Our target was a DUF3304 domain-containing protein from Enterobacterales.

Target sequence: MILEIHSEIDRPILGFSVNGVAGANAFANGGGSITCCGDVSGDTAEVIWTLSTTRTQYNAGMRLEKRNMTLPLPKREWGENYLHVHFMPGDKVLLGWSKDSFSPYEDLHNGGYKTRVRQDVKDKLYGTGKMN

Starting minibinder: SEEERLIARLERGFALLRERFGISERNLRLFRDSDGSLKISQVLDYRDDDTSQEVASEQVLDGLTEESVDEIIFFLDQLYSNYLGVKGEFLPAV

This is the structural model for those sequences.
Amino acid sequence: MILEIHSEIDRPILGFSVNGVAGANAFANGGGSITCCGDVSGDTAEVIWTLSTTRTQYNAGMRLEKRNMTLPLPKREWGENYLHVHFMPGDKVLLGWSKDSFSPYEDLHNGGYKTRVRQDVKDKLYGTGKMN
Amino acid sequence: SEEERLIARLERGFALLRERFGISERNLRLFRDSDGSLKISQVLDYRDDDTSQEVASEQVLDGLTEESVDEIIFFLDQLYSNYLGVKGEFLPAV
Repeated sequence: MILEIHSEIDRPILGFSVNGVAGANAFANGGGSITCCGDVSGDTAEVIWTLSTTRTQYNAGMRLEKRNMTLPLPKREWGENYLHVHFMPGDKVLLGWSKDSFSPYEDLHNGGYKTRVRQDVKDKLYGTGKMN
Repeated sequence: SEEERLIARLERGFALLRERFGISERNLRLFRDSDGSLKISQVLDYRDDDTSQEVASEQVLDGLTEESVDEIIFFLDQLYSNYLGVKGEFLPAV
């Protein structure tokens, strides 16, 4: 199967793994980088990622940081060979299977080498669509 | 062209990175794919305890700018510095 990284955070990601299967890296607000050919399985996903800096962030004193998170691994449907990993602000992570290189969370109106998650997905992730 | 100039700057940065970290074109390469897209190819060792996993990856580059060329080189310098442990200052902006 194929791991694909998507980033909406303002720090570059040097690398990540899901259940010990290595992924690629991404520039700040970048994505679309893929790795072949691991196998991610199980009921849960342990995601580990290493944050880097831009030159400006480094000069301001920021340094590399390692993050980890455990969350449910979505059920894989037949023929789904892509696992998309979205790194979102606030140390949030989205995981989704698909049959092709398009993420199930993707806003089709994205630019260049970065992927944007749809607003309804963001609202659910951050709780911003709640009625109060 | 402006793109050709920026690609040449990026290629020079890649050559400096390969020399600095003792890696080859297999480990880090800039290439144009058959579909016309510009890509970075990397082969990286992912370390775990007493073992390492070699991982090959590709990234598509959409449009180069002076700033993005410099940020790509700085990012890769941090990447290889972290994994290979080279001491000293990072490469200057190219």

All structures and outcomes here were predicted by a structural model, and although plausible, none was verified by measurement.

## Variant 1: position 82

The replacement p.Asn82His raised predicted affinity over the starting design and became our baseline. On the binder's second helix, histidine lay against target Leu14 and Leu64, just as asparagine had. Its ring may have covered those greasy side chains better. Elsewhere, binder Asp70 gained a salt bridge to target Arg55.

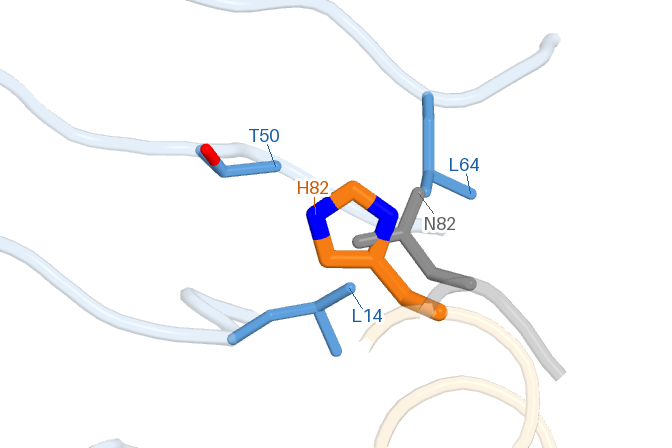
Here is p.Asn82His, with the old side chain gray, the new one orange, and target Leu14, Thr50 and Leu64 blue. Dashes in these pictures mark polar contacts in a single prediction; the text counts only contacts that most of the models share.

## Variant 2: positions 60 and 78

The thing to know about p.Val60Pro + p.Gln78Ala is that it left predicted binding about the same, so the baseline stood. On the binder's third strand, proline kept valine's contact with target Tyr113 and added Gly32. On the second helix, alanine gave up glutamine's hydrogen bonds to target Thr53. A gain may have offset a loss, but neither replacement was tried alone.

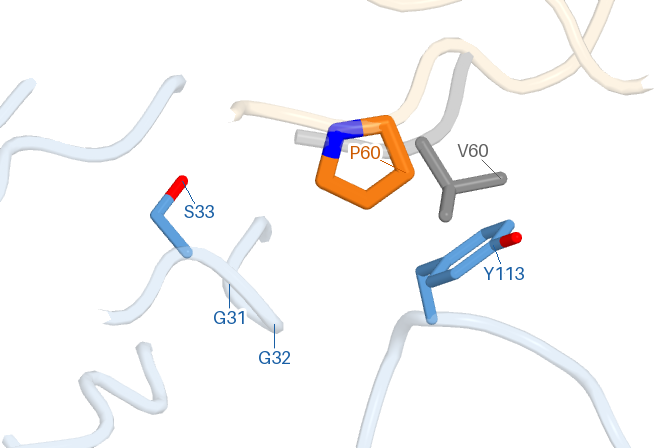
We see p.Val60Pro beside target Gly32, Ser33 and Tyr113.

## Variant 3: position 44

Compared with the baseline, the binder carrying p.Leu44Tyr gained predicted affinity, and it was carried forward. Leucine, on the second strand, had made no lasting contact with the target. The longer, aromatic tyrosine reached target Asn25 with a hydrogen bond, and binder Asp49 gained a salt bridge to target Lys66. This comparison alone could not separate the ring's contribution from the hydroxyl's.

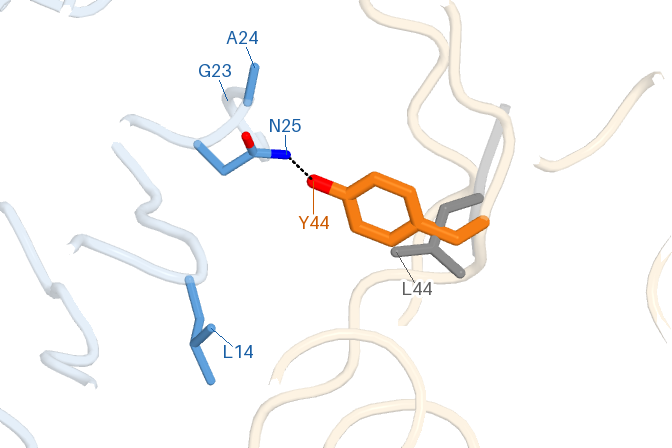
This is p.Leu44Tyr near target Leu14 and Asn25.

## Variant 4: position 46

Next came p.Tyr46Trp: no real change in predicted binding, and no new baseline. On the second strand, tyrosine had rested against target Gly15, Phe16, Ser17 and Ala22. Tryptophan kept only Ser17 and Ala22, so its larger ring apparently found no extra surface to use.

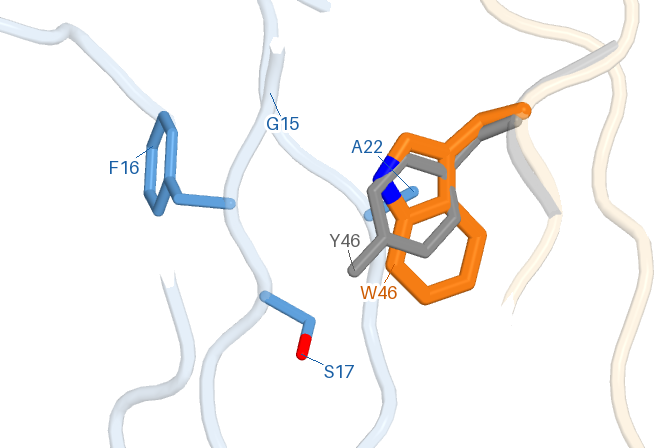
Here p.Tyr46Trp appears with target Gly15, Phe16, Ser17 and Ala22.

## Variant 5: position 55

With p.Val55Ile, the modelled complex seemed about as tightly bound, and valine stayed. On the third strand, isoleucine's extra carbon turned glancing contacts with target Ala22 and Thr35 into firmer ones, perhaps burying too little surface to matter.

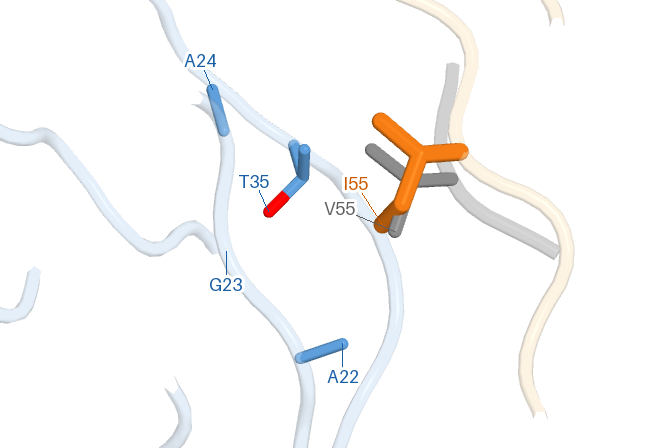
We see p.Val55Ile beside target Ala22 and Thr35.

## Variant 6: positions 44 and 91

Putting p.Tyr44Met + p.Leu91Glu on the binder sent predicted binding down against the baseline, and both were dropped. Methionine lost tyrosine's hydrogen bond to target Asn25. In the binder's tail loop, glutamate lost the backbone hydrogen bond that leucine had made to target Arg55. Binder Tyr46 also traded target Phe16, Ser17 and Ala22 for Ala24 and Asn25. Either replacement could have been responsible.

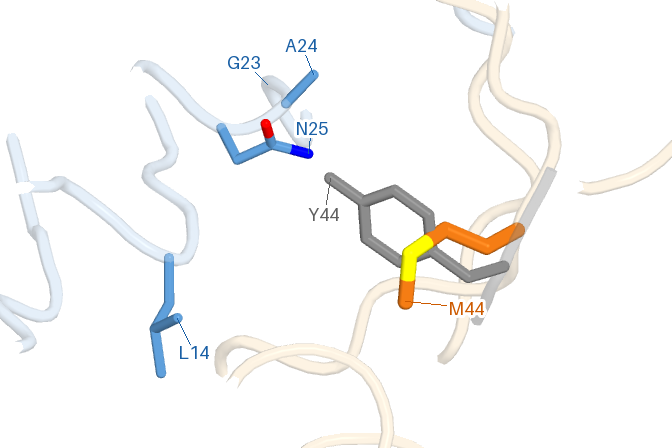
This is p.Tyr44Met near target Ala24 and Asn25.

## Variant 7: positions 57 and 76

For p.Ser57Ala + p.Leu76Tyr, predicted affinity went up, and the pair joined the baseline. On the third strand, alanine only brushed the target around Ile34 and Thr35, much as serine had. On the second helix, tyrosine settled against target Phe27, where leucine had made no stable contact. Binder Asp48 also met target Ile48, while binder Glu58 and Gln59 gained hydrogen bonds to target Ser33 and Asn25, respectively. Pairing two aromatic rings was a plausible benefit, but neither replacement was isolated.

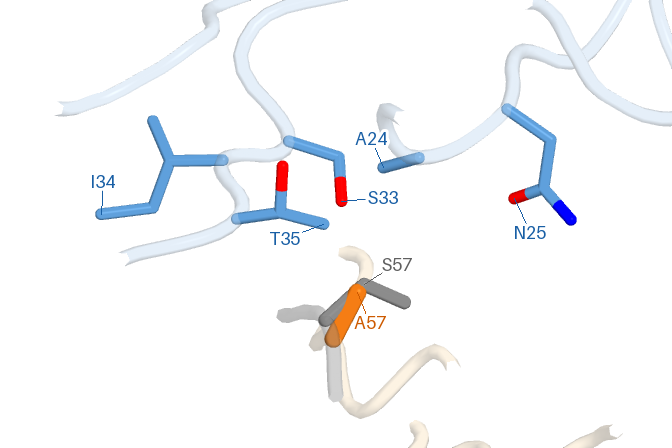
Here is p.Ser57Ala with target Ala24, Ser33, Ile34 and Thr35.

## Variant 8: position 44

The point about p.Tyr44Leu is that it weakened the predicted interaction, so tyrosine stayed. Restoring the starting leucine removed the hydrogen bond to target Asn25. Farther along the strand, binder Asp48 let go of target Ser17 and Ile48, and replaced binder Asp49 as the partner of target Lys66. Position 44 thus seemed to influence how this whole stretch sat.

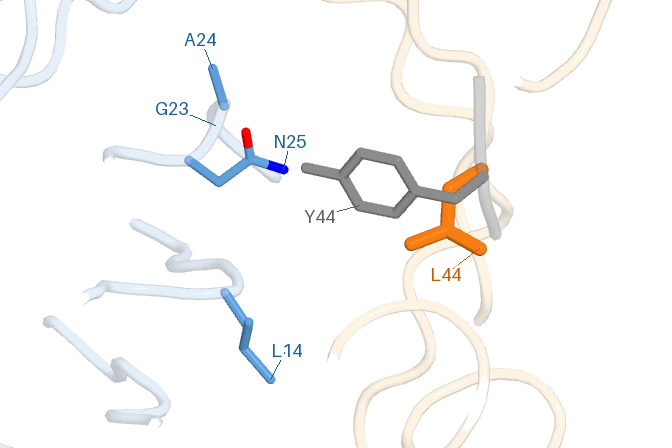
We see p.Tyr44Leu beside target Leu14 and Asn25.

## Variant 9: position 44

Relative to the baseline, the binder carrying p.Tyr44Phe showed essentially unchanged predicted affinity, and it was not adopted. Lacking the hydroxyl, phenylalanine lost the hydrogen bond and only grazed target Leu14 and Asn25. Since it could stand in for tyrosine where leucine could not, the aromatic ring probably mattered more than the bond, although its sparse contacts did not show why.

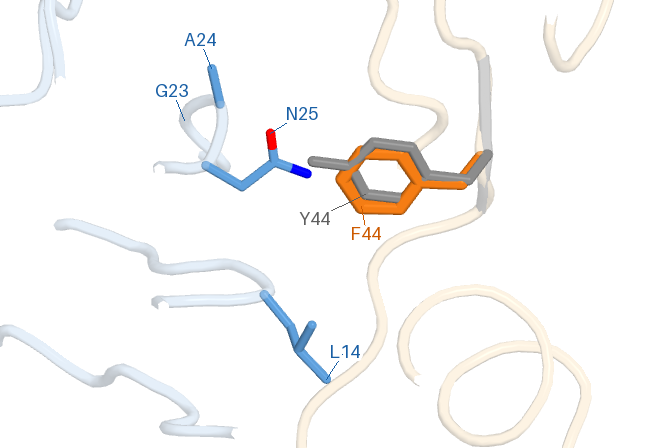
This is p.Tyr44Phe near target Leu14 and Asn25.

## Variant 10: position 44

Then came p.Tyr44Lys: a far worse predicted binder, which was discarded. Lysine bonded to the backbone of target Gly23 instead of to Asn25, and binder Tyr46 came away from target Gly15, Phe16 and Ser17. A flexible, charged chain apparently could not support the second strand as a flat ring did, even with a hydrogen bond of its own.

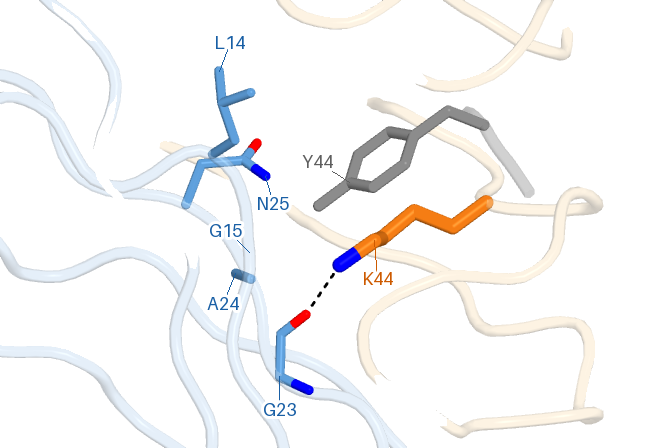
Here p.Tyr44Lys appears with target Gly15, Gly23 and Asn25.

## Variant 11: positions 58 and 61

With p.Glu58Gln + p.Leu61Gln, the modelled complex seemed far more loosely bound, and the baseline held. On the third strand, position 58 exchanged its backbone hydrogen bond to target Ser33 for contact with Phe27, while position 61 left that ring. The binder shifted on the target, and its Tyr46 lost target Gly15, Phe16 and Ser17. Putting a polar amide where leucine had covered an aromatic ring was a plausible cause, though it was not tested alone.

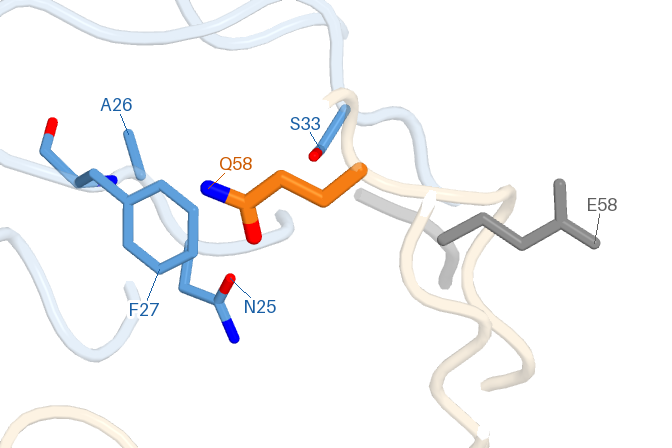
We see p.Glu58Gln beside target Phe27 and Ser33.

## Variant 12: positions 44 and 48

Placing p.Tyr44Arg + p.Asp48Glu on the binder took predicted binding far below the baseline, and neither was kept. Arginine lost the hydrogen bond to target Asn25. Glutamate, also on the second strand, preserved aspartate's charge but lost its bond to target Ser17 and its contact with Ile48. Binder Tyr46 lost the same contacts as with lysine, suggesting that positive charge at 44 was again unwelcome, though the longer glutamate may have contributed.

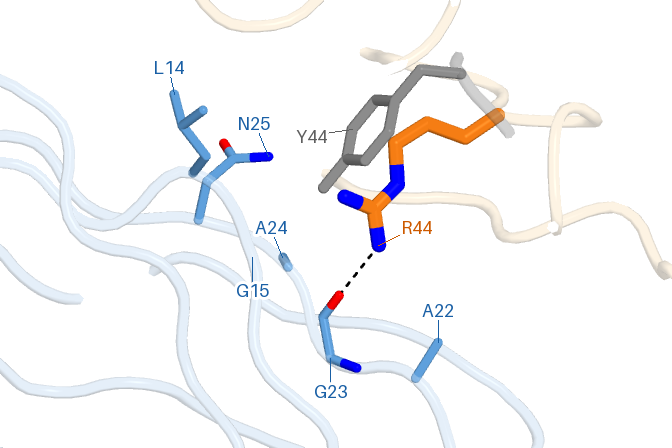
This is p.Tyr44Arg near target Leu14, Gly15, Gly23 and Asn25.

## Variant 13: position 53

For p.Gln53Met, predicted affinity came out flat, so glutamine remained. From the third strand, glutamine had touched target Ala22 and hydrogen-bonded to its backbone. Methionine lay against target Val21 and Ala22 without that bond, apparently an even trade of polar for hydrophobic contact.

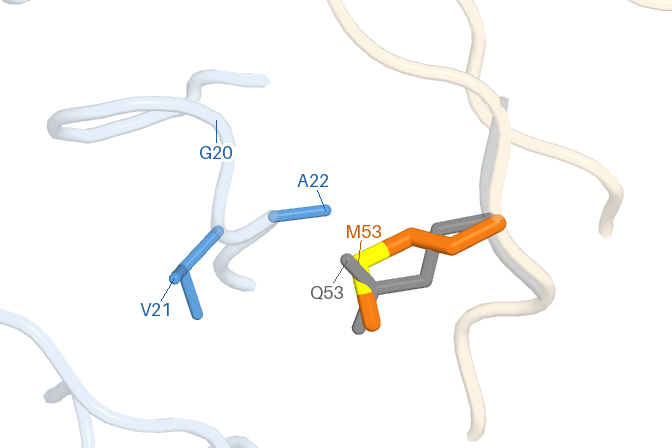
Here is p.Gln53Met with target Gly20, Val21 and Ala22.

## Variant 14: position 58

The thing to know about p.Glu58Val is that it left the predicted interaction much as it was, and the baseline with it. Valine kept glutamate's hydrogen bond to target Ser33. That bond came from the third strand's backbone, which probably explained why such a different side chain was tolerated.

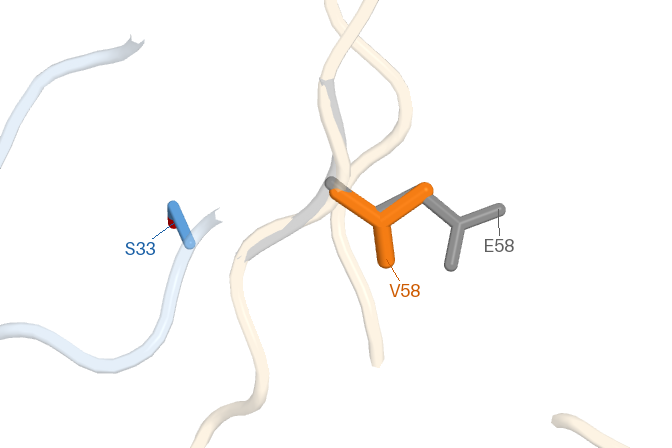
We see p.Glu58Val beside target Ser33.

## Variant 15: position 58

Against the baseline, the binder carrying p.Glu58His showed no clear change in predicted affinity, and glutamate stayed. The backbone bond to target Ser33 survived again. An acid, a branched hydrocarbon and an imidazole had now served about equally, suggesting that the strand's placement counted more than this side chain.

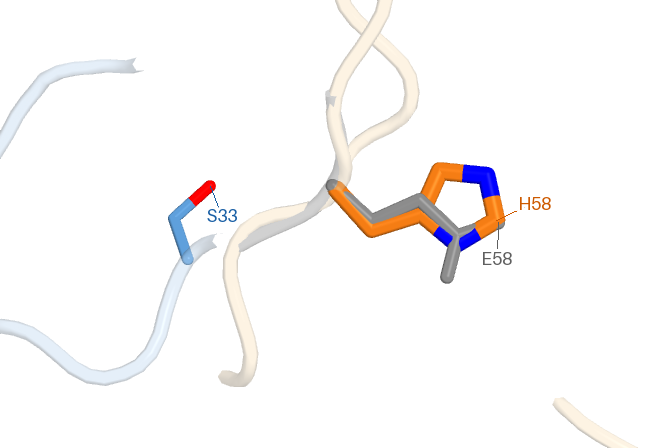
This is p.Glu58His near target Ser33.

## Variant 16: positions 44 and 78

Next was p.Tyr44Met + p.Gln78Asp: a far worse predicted binder, which was set aside. Methionine again failed to engage target Asn25. On the second helix, glutamine had touched target Leu14 and Ser52 and hydrogen-bonded to Thr53, whereas the shorter aspartate bonded only to Ser52. Binder Asp48 and Asp49 also lost their hold on target Ser17, Ile48 and Lys66. Both the missing ring and the new charge may have hurt, but their shares could not be separated.

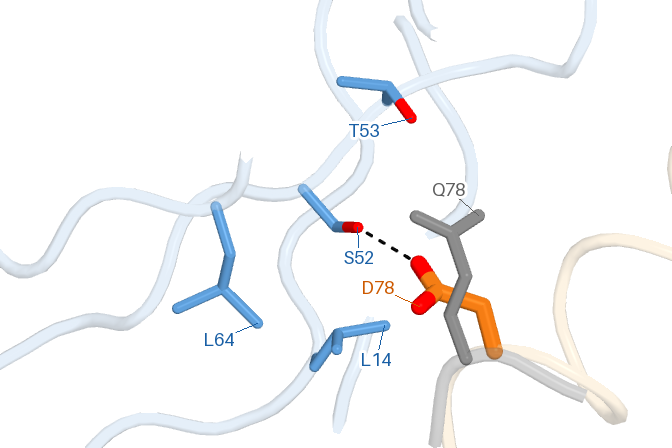
Here p.Gln78Asp appears with target Leu14, Ser52 and Thr53.

## Variant 17: position 40

With p.Ile40Val, the modelled complex seemed just as tightly bound, and isoleucine was retained. On the second strand, isoleucine had only skimmed target Phe27, and the smaller valine made no persistent contact. There was probably little to lose.

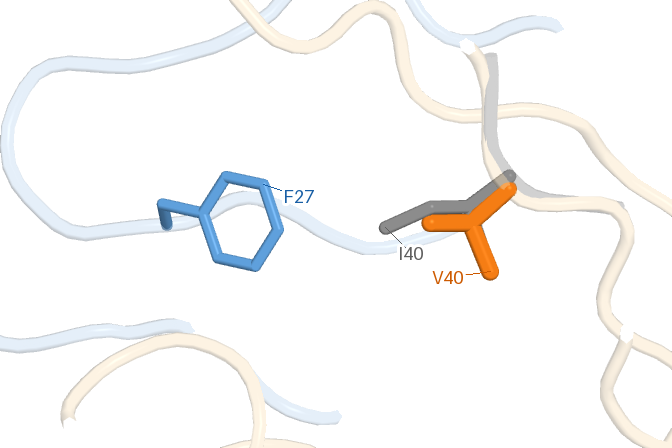
We see p.Ile40Val beside target Phe27.

## What the predictions favored

The best design was variant 7, carrying p.Leu44Tyr + p.Ser57Ala + p.Leu76Tyr + p.Asn82His. It was predicted to bind far better than the start, with a confidently modelled interface.

Final sequence: SEEERLIARLERGFALLRERFGISERNLRLFRDSDGSLKISQVYDYRDDDTSQEVAAEQVLDGLTEESVDEIIFFYDQLYSHYLGVKGEFLPAV

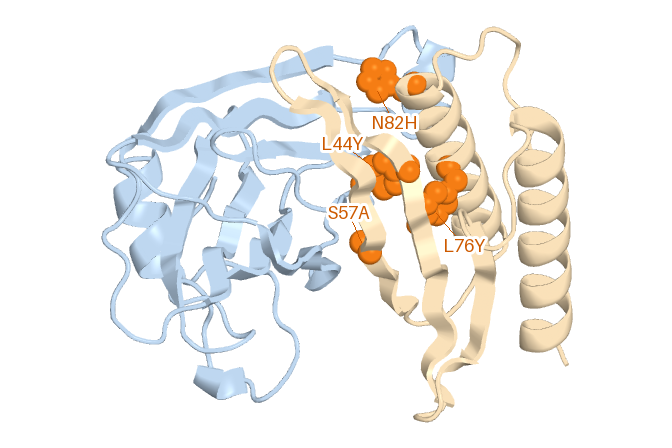
Here is the whole final complex, with the target pale blue, the binder pale orange, and side chains that differ from the start as orange spheres.

So what did this target want? On the binder's second strand, the predictions favored an aromatic ring at 44, either tyrosine or phenylalanine, facing target Asn25. Tyrosine or tryptophan served at 46, and the best design kept aspartates at 48 and 49 for target Ser17 and Lys66. The third strand was more forgiving at 53, 55 and 58, with 58 contributing a backbone bond.

Around target Phe27, the favored design gathered hydrophobic and aromatic side chains: binder Leu61, Ile72, Phe75 and Tyr76, the last supported only together with Ala57. Along the second helix, histidine was preferred to asparagine at 82, against target Leu14 and Leu64, while binder Asp70, Glu71 and Phe74 joined the backbone of binder Leu91 in holding target Arg55.

Above all, the predictions argued against giving up the ring at 44 for an aliphatic or, especially, a positively charged side chain. On the less certain evidence of paired replacements, they also discouraged glutamine at 61, aspartate at 78, and glutamate at 48 or 91.